Side-chain changes in a minibinder against a Myxococcota peptidase C-terminal domain protein

The starting design is a 69-residue minibinder modelled with its second strand paired to the target backbone and its helix resting against neighbouring side chains. The target is a peptidase C-terminal archaeal/bacterial domain-containing protein from Myxococcota.

Target sequence: MRSRASLLLLLILACEGAEAEPTPPRRAAEFRSDVVDAALEQGSELVRTRGFQELGEPWRGFLVDRGSDVDQVSLRSGSCYVVLGVASEAVRSLELALYDSDGAEVDRQVAARDAERAELGASALHYCPPRSGTYFVAVRSVGSGLFAVRRFEGPTGLDVRLEGLLLRREGTAPTNGEPEAR

Starting design: MKRLIKLIFIIPDDDTGEEKTITVSAPGDPDGIEDIIAEPVSGLAKELGKKFKAEYDPDSNTVYARVIN

The predicted pose of the binder on its target:
Amino acid sequence: MRSRASLLLLLILACEGAEAEPTPPRRAAEFRSDVVDAALEQGSELVRTRGFQELGEPWRGFLVDRGSDVDQVSLRSGSCYVVLGVASEAVRSLELALYDSDGAEVDRQVAARDAERAELGASALHYCPPRSGTYFVAVRSVGSGLFAVRRFEGPTGLDVRLEGLLLRREGTAPTNGEPEAR
Amino acid sequence: MKRLIKLIFIIPDDDTGEEKTITVSAPGDPDGIEDIIAEPVSGLAKELGKKFKAEYDPDSNTVYARVIN
């Protein structure tokens, strides 16, 4: 590529002064959508209530319609994990899949906004790896939008029912067998 | 072989002006950069109600998309 507009680049670098950085241009904070973060926190509360702890920072991004993205994660045998994915309202379907280091799919969940059972397209996996190692979390969408994925770690033997995990808009308390919120 | 281009959107905070980023991996064929980024740029512009100007940096294989008025 010629250029990245080399002439424009030179002017920009002169304005910045000591700009010799290769990748991140400046110390920019990660963009956060209020809608996506609210859904993420609502889902996270449900997962935490089941005895899991948040692990690391959320993975955030944007997916085009029918787009996909992958994040590499380290998982340990002897623990169980929840992977919670949420997306903005324009995403009609959010799919999560988990693959082991050999590329074998070990879990998959799809949540669709129009299915009446998944208001915001939230999706969650629950997996207890038989081996420690590198795994891959994949996201795929129908519809374009912002997404966030958060991982959680917990002990083995917790009874986690994530079927029909729904994110409440507020004041709503549909649960996987929990009739009242506390 | 497919190439992955890093696409970074740079969005100033409405109140403070602090620049915030969204990173998108844009996997695709080695067509033109414009073809690879058109859908994510258009989609995020619609999602946020903003317009972007994108510039490619070949040294880092990264597209920087900044908000314009």

All structures and binding outcomes here are predicted by computation, not measured. Each step changes the parent sequence, meaning the best design so far, and is compared with it. Changed residues always belong to the binder.

1. Lysine goes in place of Glu47 and tryptophan in place of Tyr56. Glu47, on the helix, hydrogen-bonds to target Ser88 and lies against target Leu146; Tyr56, on the third strand, grazes target Arg4. The pair is predicted to be harmful and is dropped. No reliable pose emerges. Lysine cannot accept a hydrogen bond as glutamate does, but either change could be responsible.

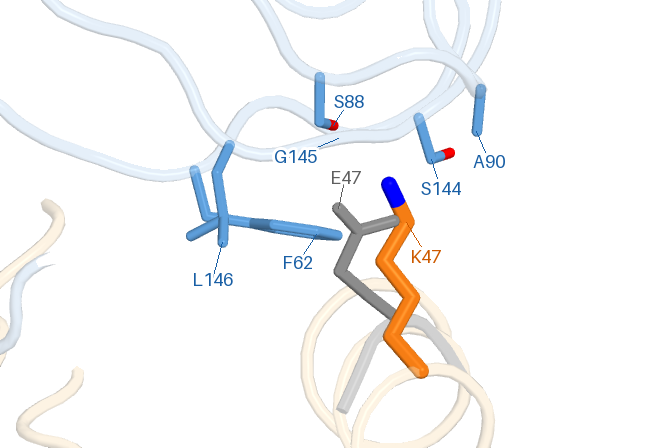
Lysine in place of Glu47 near target Ser88 and Leu146, with the old side chain gray, the new one orange and target residues blue. The close-ups each come from a single predicted structure, whose polar contacts are dashed; the text counts only contacts that most of the models share.

2. Tryptophan in place of Glu47 is the sole change, again at the contact with target Ser88 and Leu146. The variant underperforms in silico and is discarded. Its placement is uncertain, which suggests that a large ring next to the leucine cannot stand in for the carboxylate's hydrogen bond.

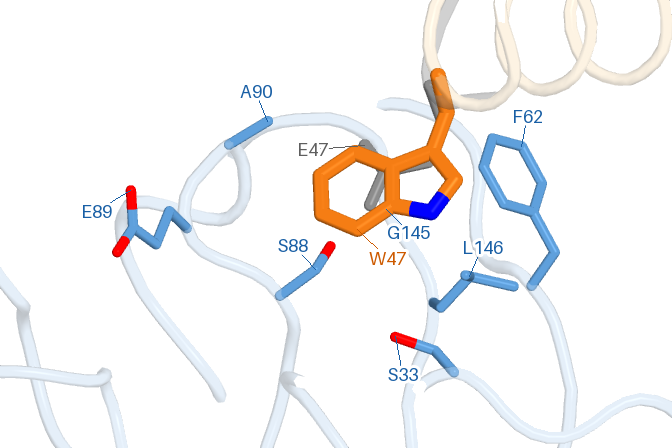
Tryptophan in place of Glu47, with target Phe62, Ser88 and Leu146.

3. This step puts isoleucine in place of Pro40, a helix residue touching target Val64, and tyrosine in place of Pro58, a loop residue touching target Arg4. The result is expected to be a weaker binder, so the parent stays. The model finds no convincing arrangement. Added bulk at either site could be the cause.

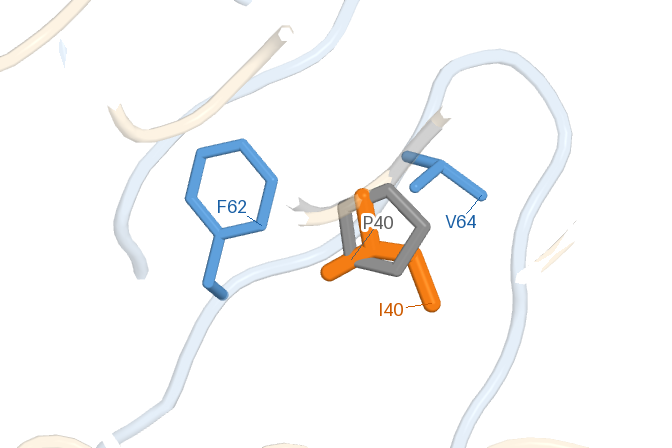
Isoleucine in place of Pro40, with target Phe62 and Val64.

4. Threonine in place of Ile11 accompanies glutamine in place of Glu47. Ile11, on the first strand, meets target Phe31, while Glu47 bonds to target Ser88. The changes are predicted to be harmful and are not kept. The pose is unresolved, perhaps through loss of hydrophobic surface, loss of the negative charge, or both.

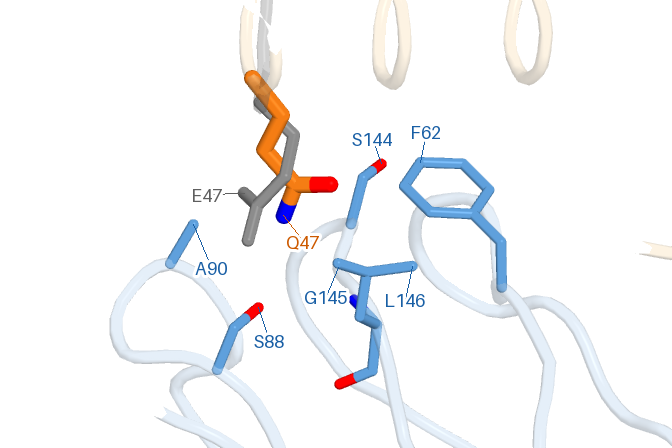
Glutamine in place of Glu47, with target Ser88 and Leu146.

5. The variant has tyrosine in place of Glu19, whose second-strand backbone pairs with target Ala29, and tryptophan in place of Glu39, which touches target Val64 from the helix. It underperforms in silico and is set aside. No dependable complex forms; trading two acids for bulky rings may disturb either site.

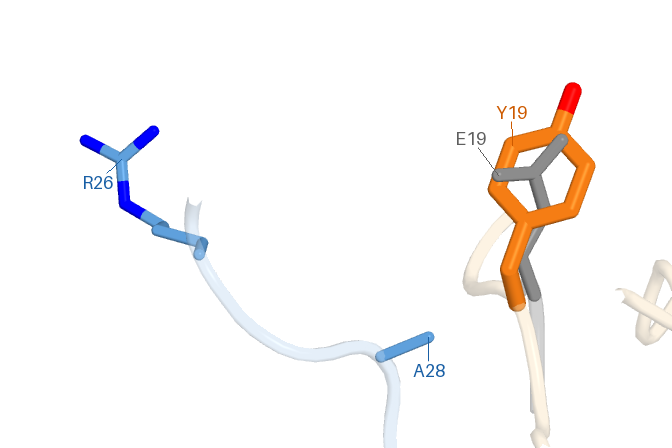
Tyrosine in place of Glu19, with target Arg26 and Ala28.

6. Alanine goes in place of Glu19, the backbone partner of target Ala29, and lysine in place of Glu55, a third-strand residue that brushes target Leu8. The pair is predicted to be harmless but brings no clear gain, and the parent stands. The binder shifts, Ala19 only skims target Ala28 and Ala29, and Lys55 has no lasting contact. Neither glutamate appears essential here.

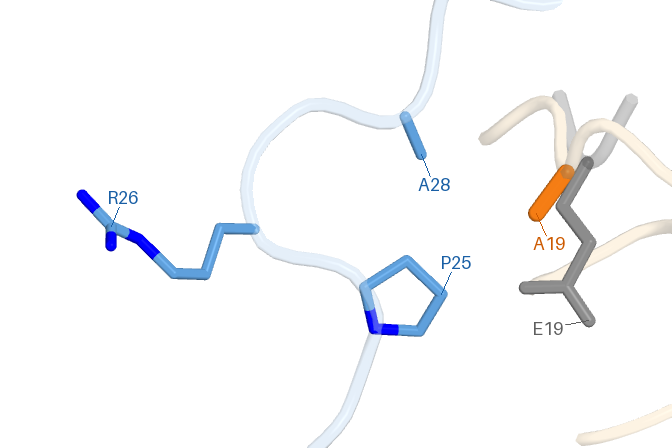
Alanine in place of Glu19, with target Pro25, Arg26 and Ala28.

7. Histidine goes in place of Ile22, which sits on the second strand against target Phe31 and Gly61. This single change is expected to give a weaker binder and is rejected. The binder cannot be placed with confidence. A polar ring probably suits this nonpolar patch less well than an aliphatic side chain.

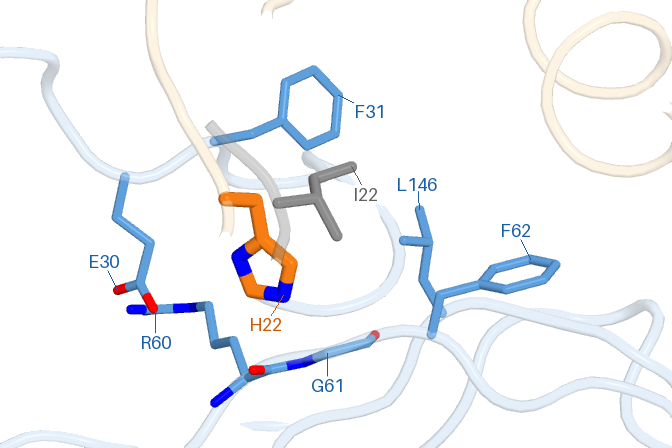
Histidine in place of Ile22, with target Phe31, Gly61 and Phe62.

8. Arginine in place of Lys6 is combined with glutamine in place of Lys20. Lys6, on the first strand, has no stable target contact; Lys20, on the second, lies along target Ala29, Glu30 and Phe31. The variant outperforms in silico and becomes the parent sequence. Arg6 still has no steady partner, and Gln20 keeps only Phe31. These contacts do not explain the gain, and neither change can be credited alone.

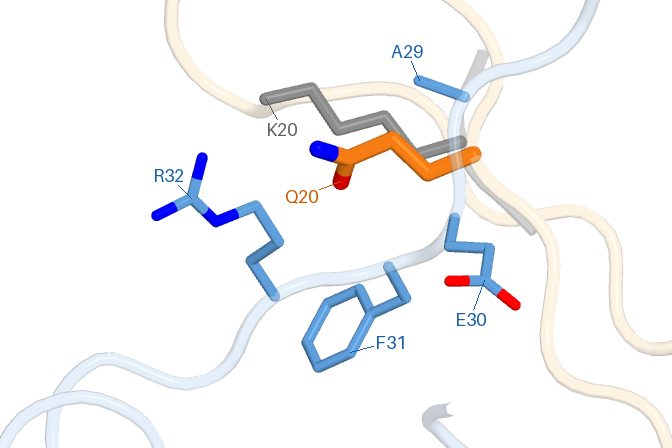
Glutamine in place of Lys20, with target Ala29, Glu30, Phe31 and Arg32.

9. Serine in place of Glu39 and leucine in place of Pro40 alter adjacent helix residues that both touch target Val64. The pair is predicted to be very harmful and is abandoned. No trustworthy pose remains. Serine may be too short to maintain the contact, or leucine too large for the space.

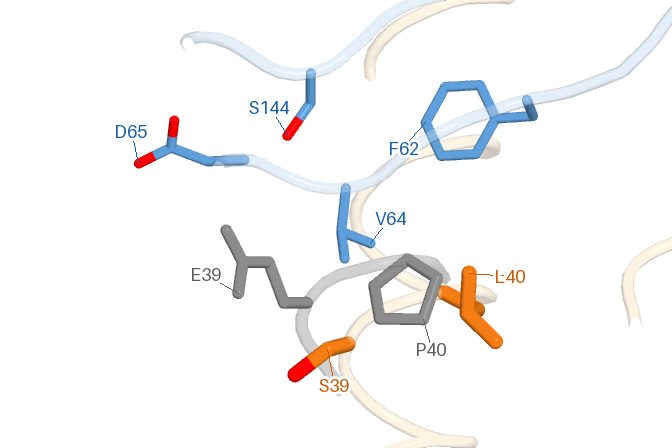
Serine in place of Glu39 and leucine in place of Pro40, with target Phe62, Val64 and Asp65.

10. Serine goes in place of Thr21 and alanine in place of Pro40. Thr21 touches target Pro25 and pairs through its backbone with target Ala29 and Phe31; Pro40 rests on target Val64. The variant is expected to be a stronger binder, and both changes carry forward. Ser21 keeps the backbone pairing, and Ala40 meets target Phe62. Binder Thr23 and Ser25 gain backbone hydrogen bonds to Phe62, and binder Ile22 reaches target Leu146. The smaller side chains may let the strand settle along the target, though their effects are not separated.

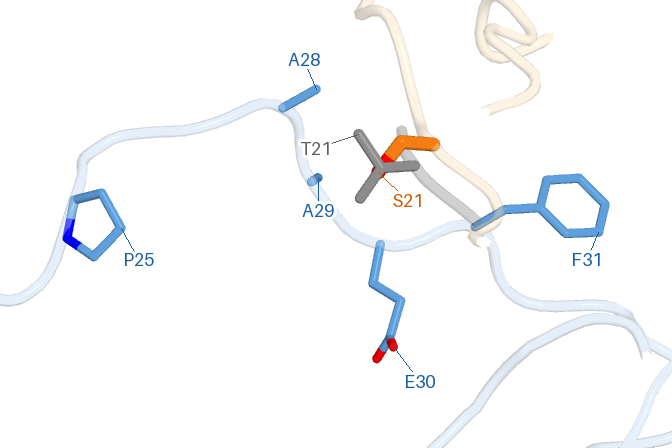
Serine in place of Thr21, with target Pro25, Ala29 and Phe31.

11. Threonine goes in place of Pro27, which lies on the second strand against target Arg66 and Gly67. The variant outperforms in silico by a wide margin and becomes the parent sequence. Thr27 hydrogen-bonds to both the backbone and side chain of target Ser68. Binder Leu4 and Arg6 now meet target Asp69, the arginine through a salt bridge, while binder Ile11 leaves target Phe31 and binder Ile22 and Leu44 leave target Leu146. Threonine offers a hydroxyl and a backbone NH, both absent from proline, which plausibly anchor this end of the strand.

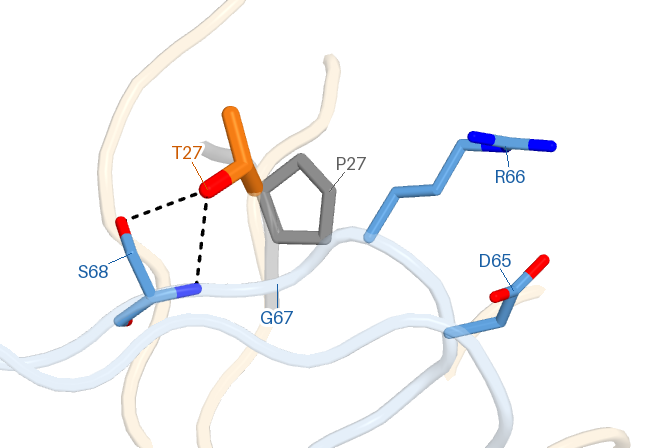
Threonine in place of Pro27, with target Arg66, Gly67 and Ser68.

12. Isoleucine in place of Thr23 comes with glutamine in place of Ile36. Thr23 pairs through its backbone with target Phe62, and Ile36, on the helix, has no regular target contact. The variant is expected to be a much weaker binder and is dropped. The pose moves: Gln36 reaches target Val64, but Ile23 loses its pairing, and binder Leu4 and Arg6 leave target Asp69. New packing around target Phe31 and Phe62 apparently cannot offset those losses.

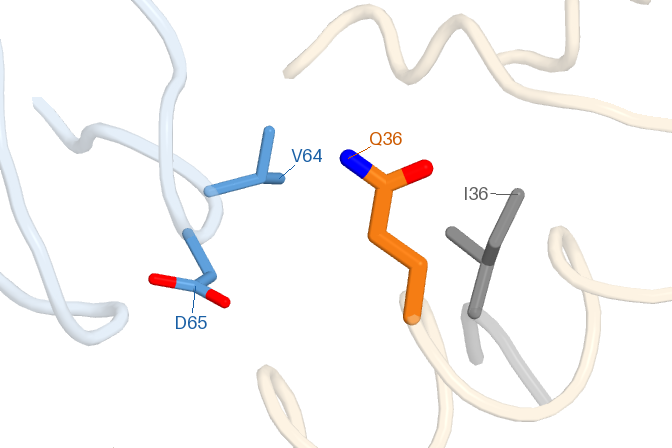
Glutamine in place of Ile36, with target Val64 and Asp65.

13. Lysine goes in place of Ser25 and tyrosine in place of Glu47. Ser25 pairs with the backbone of target Phe62 and Val64 and hydrogen-bonds to target Asp69; Glu47 still contacts target Ser88 and Leu146. The changes are predicted to be very harmful, leaving the parent in place. No credible pose is found. Lysine could complement the aspartate's charge but may be too long here, and the loss of Glu47 could be sufficient by itself.

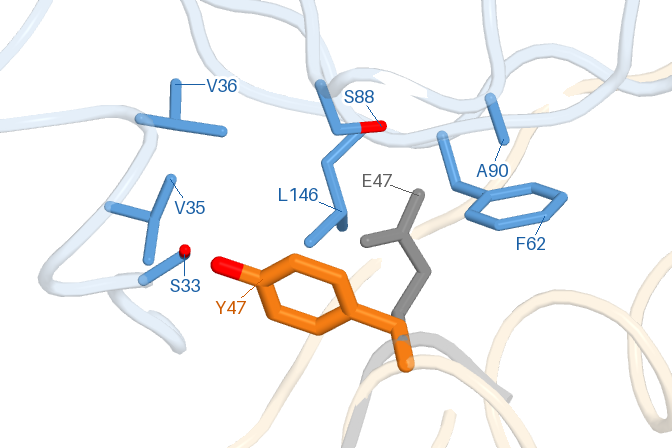
Tyrosine in place of Glu47, with target Phe62, Ser88 and Leu146.

14. This step puts glycine in place of Ala26, which touches target Val64, and aspartate in place of Thr27, the partner of target Ser68. The variant underperforms badly in silico and is discarded. The Gly26 backbone bonds to target Ser68 and Asp69, but Asp27 has no steady contact, and binder Leu4 and Arg6 lose Asp69. Some packing is gained elsewhere. A new acid near Asp69 may be repelled, and glycine may loosen the strand.

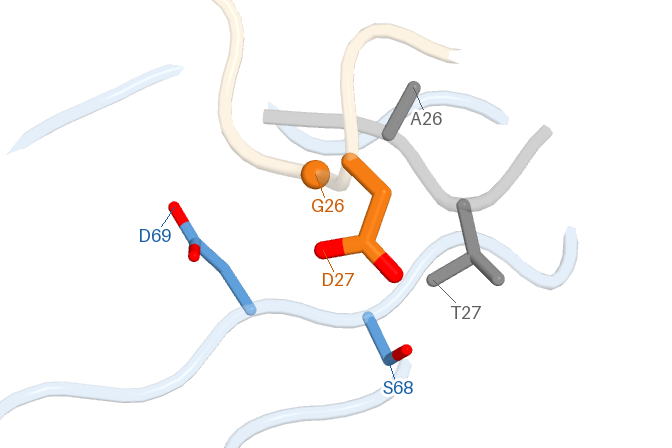
Glycine in place of Ala26 and aspartate in place of Thr27, with target Ser68 and Asp69.

15. Valine in place of Ala40 is paired with tyrosine in place of Glu47. Ala40 now only grazes target Phe62 and Val64, while Glu47 holds target Ser88 and Leu146. A much weaker binder is expected, and neither change is kept. The complex is poorly defined. Since every variant lacking Glu47 fares worse, valine's own effect is unclear.

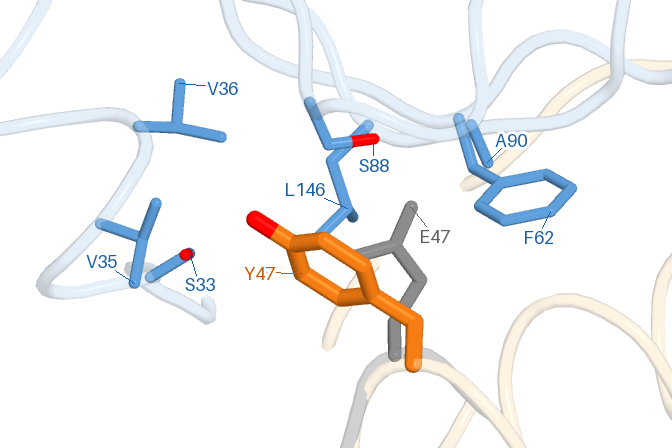
Tyrosine in place of Glu47, with target Ser33, Ser88 and Leu146.

16. Leucine goes in place of Thr23, whose backbone pairs with target Phe62. The change is predicted to be very harmful and is rejected. The binder shifts, Leu23 makes only slight contact with Phe62, and binder Leu4 and Arg6 again lose target Asp69. Together with step 12, this suggests that a larger, nonpolar side chain upsets the pairing, even though the bond itself is made by the backbone.

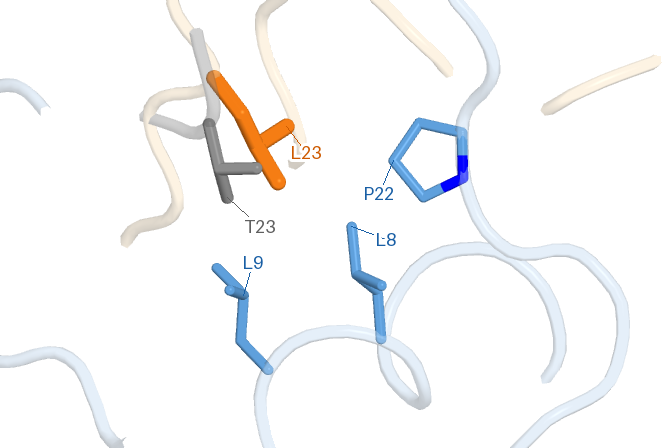
Leucine in place of Thr23, with target Leu8, Leu9 and Pro22.

The best design overall comes from step 11 and carries Arg6, Gln20, Ser21, Thr27 and Ala40. It has a confidently modelled interface and far outperforms the starting design in silico.

Final design: MKRLIRLIFIIPDDDTGEEQSITVSATGDPDGIEDIIAEAVSGLAKELGKKFKAEYDPDSNTVYARVIN

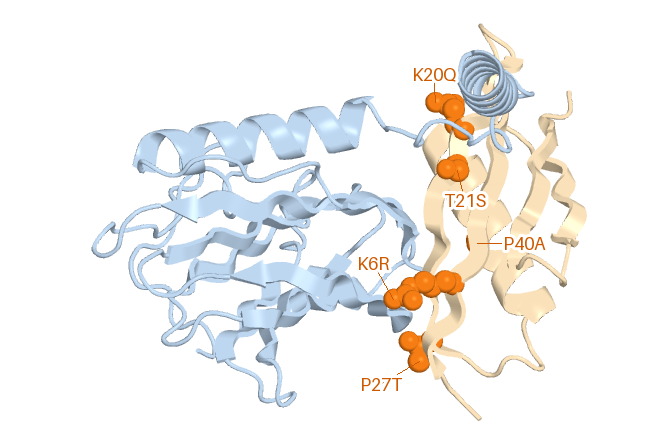
The final complex, with the target pale blue, the binder pale orange and side chains that differ from the start as orange spheres.

Against this target, the predictions favor a binder strand that pairs with target Ala29 and Phe31 through positions 19 and 21, and with target Phe62 and Val64 through positions 23 and 25. Small hydroxyl side chains suit 21, 23, 25 and 27. Thr27, bonded to target Ser68, has the clearest support, and with it present binder Arg6 forms a salt bridge to target Asp69. Nonpolar binder residues Ile22, Val24, Leu44 and Leu48 cover target Phe31 and Phe62. On the helix, the predictions favor glutamate at 47, facing target Ser88 and Leu146, and a small residue at 40.

Changes made alone argue against histidine at 22, leucine at 23 and tryptophan at 47. Paired changes argue, less firmly, against other replacements of Glu47, replacing Glu39, larger side chains at 25 or 40, and glycine at 26 with an acid at 27.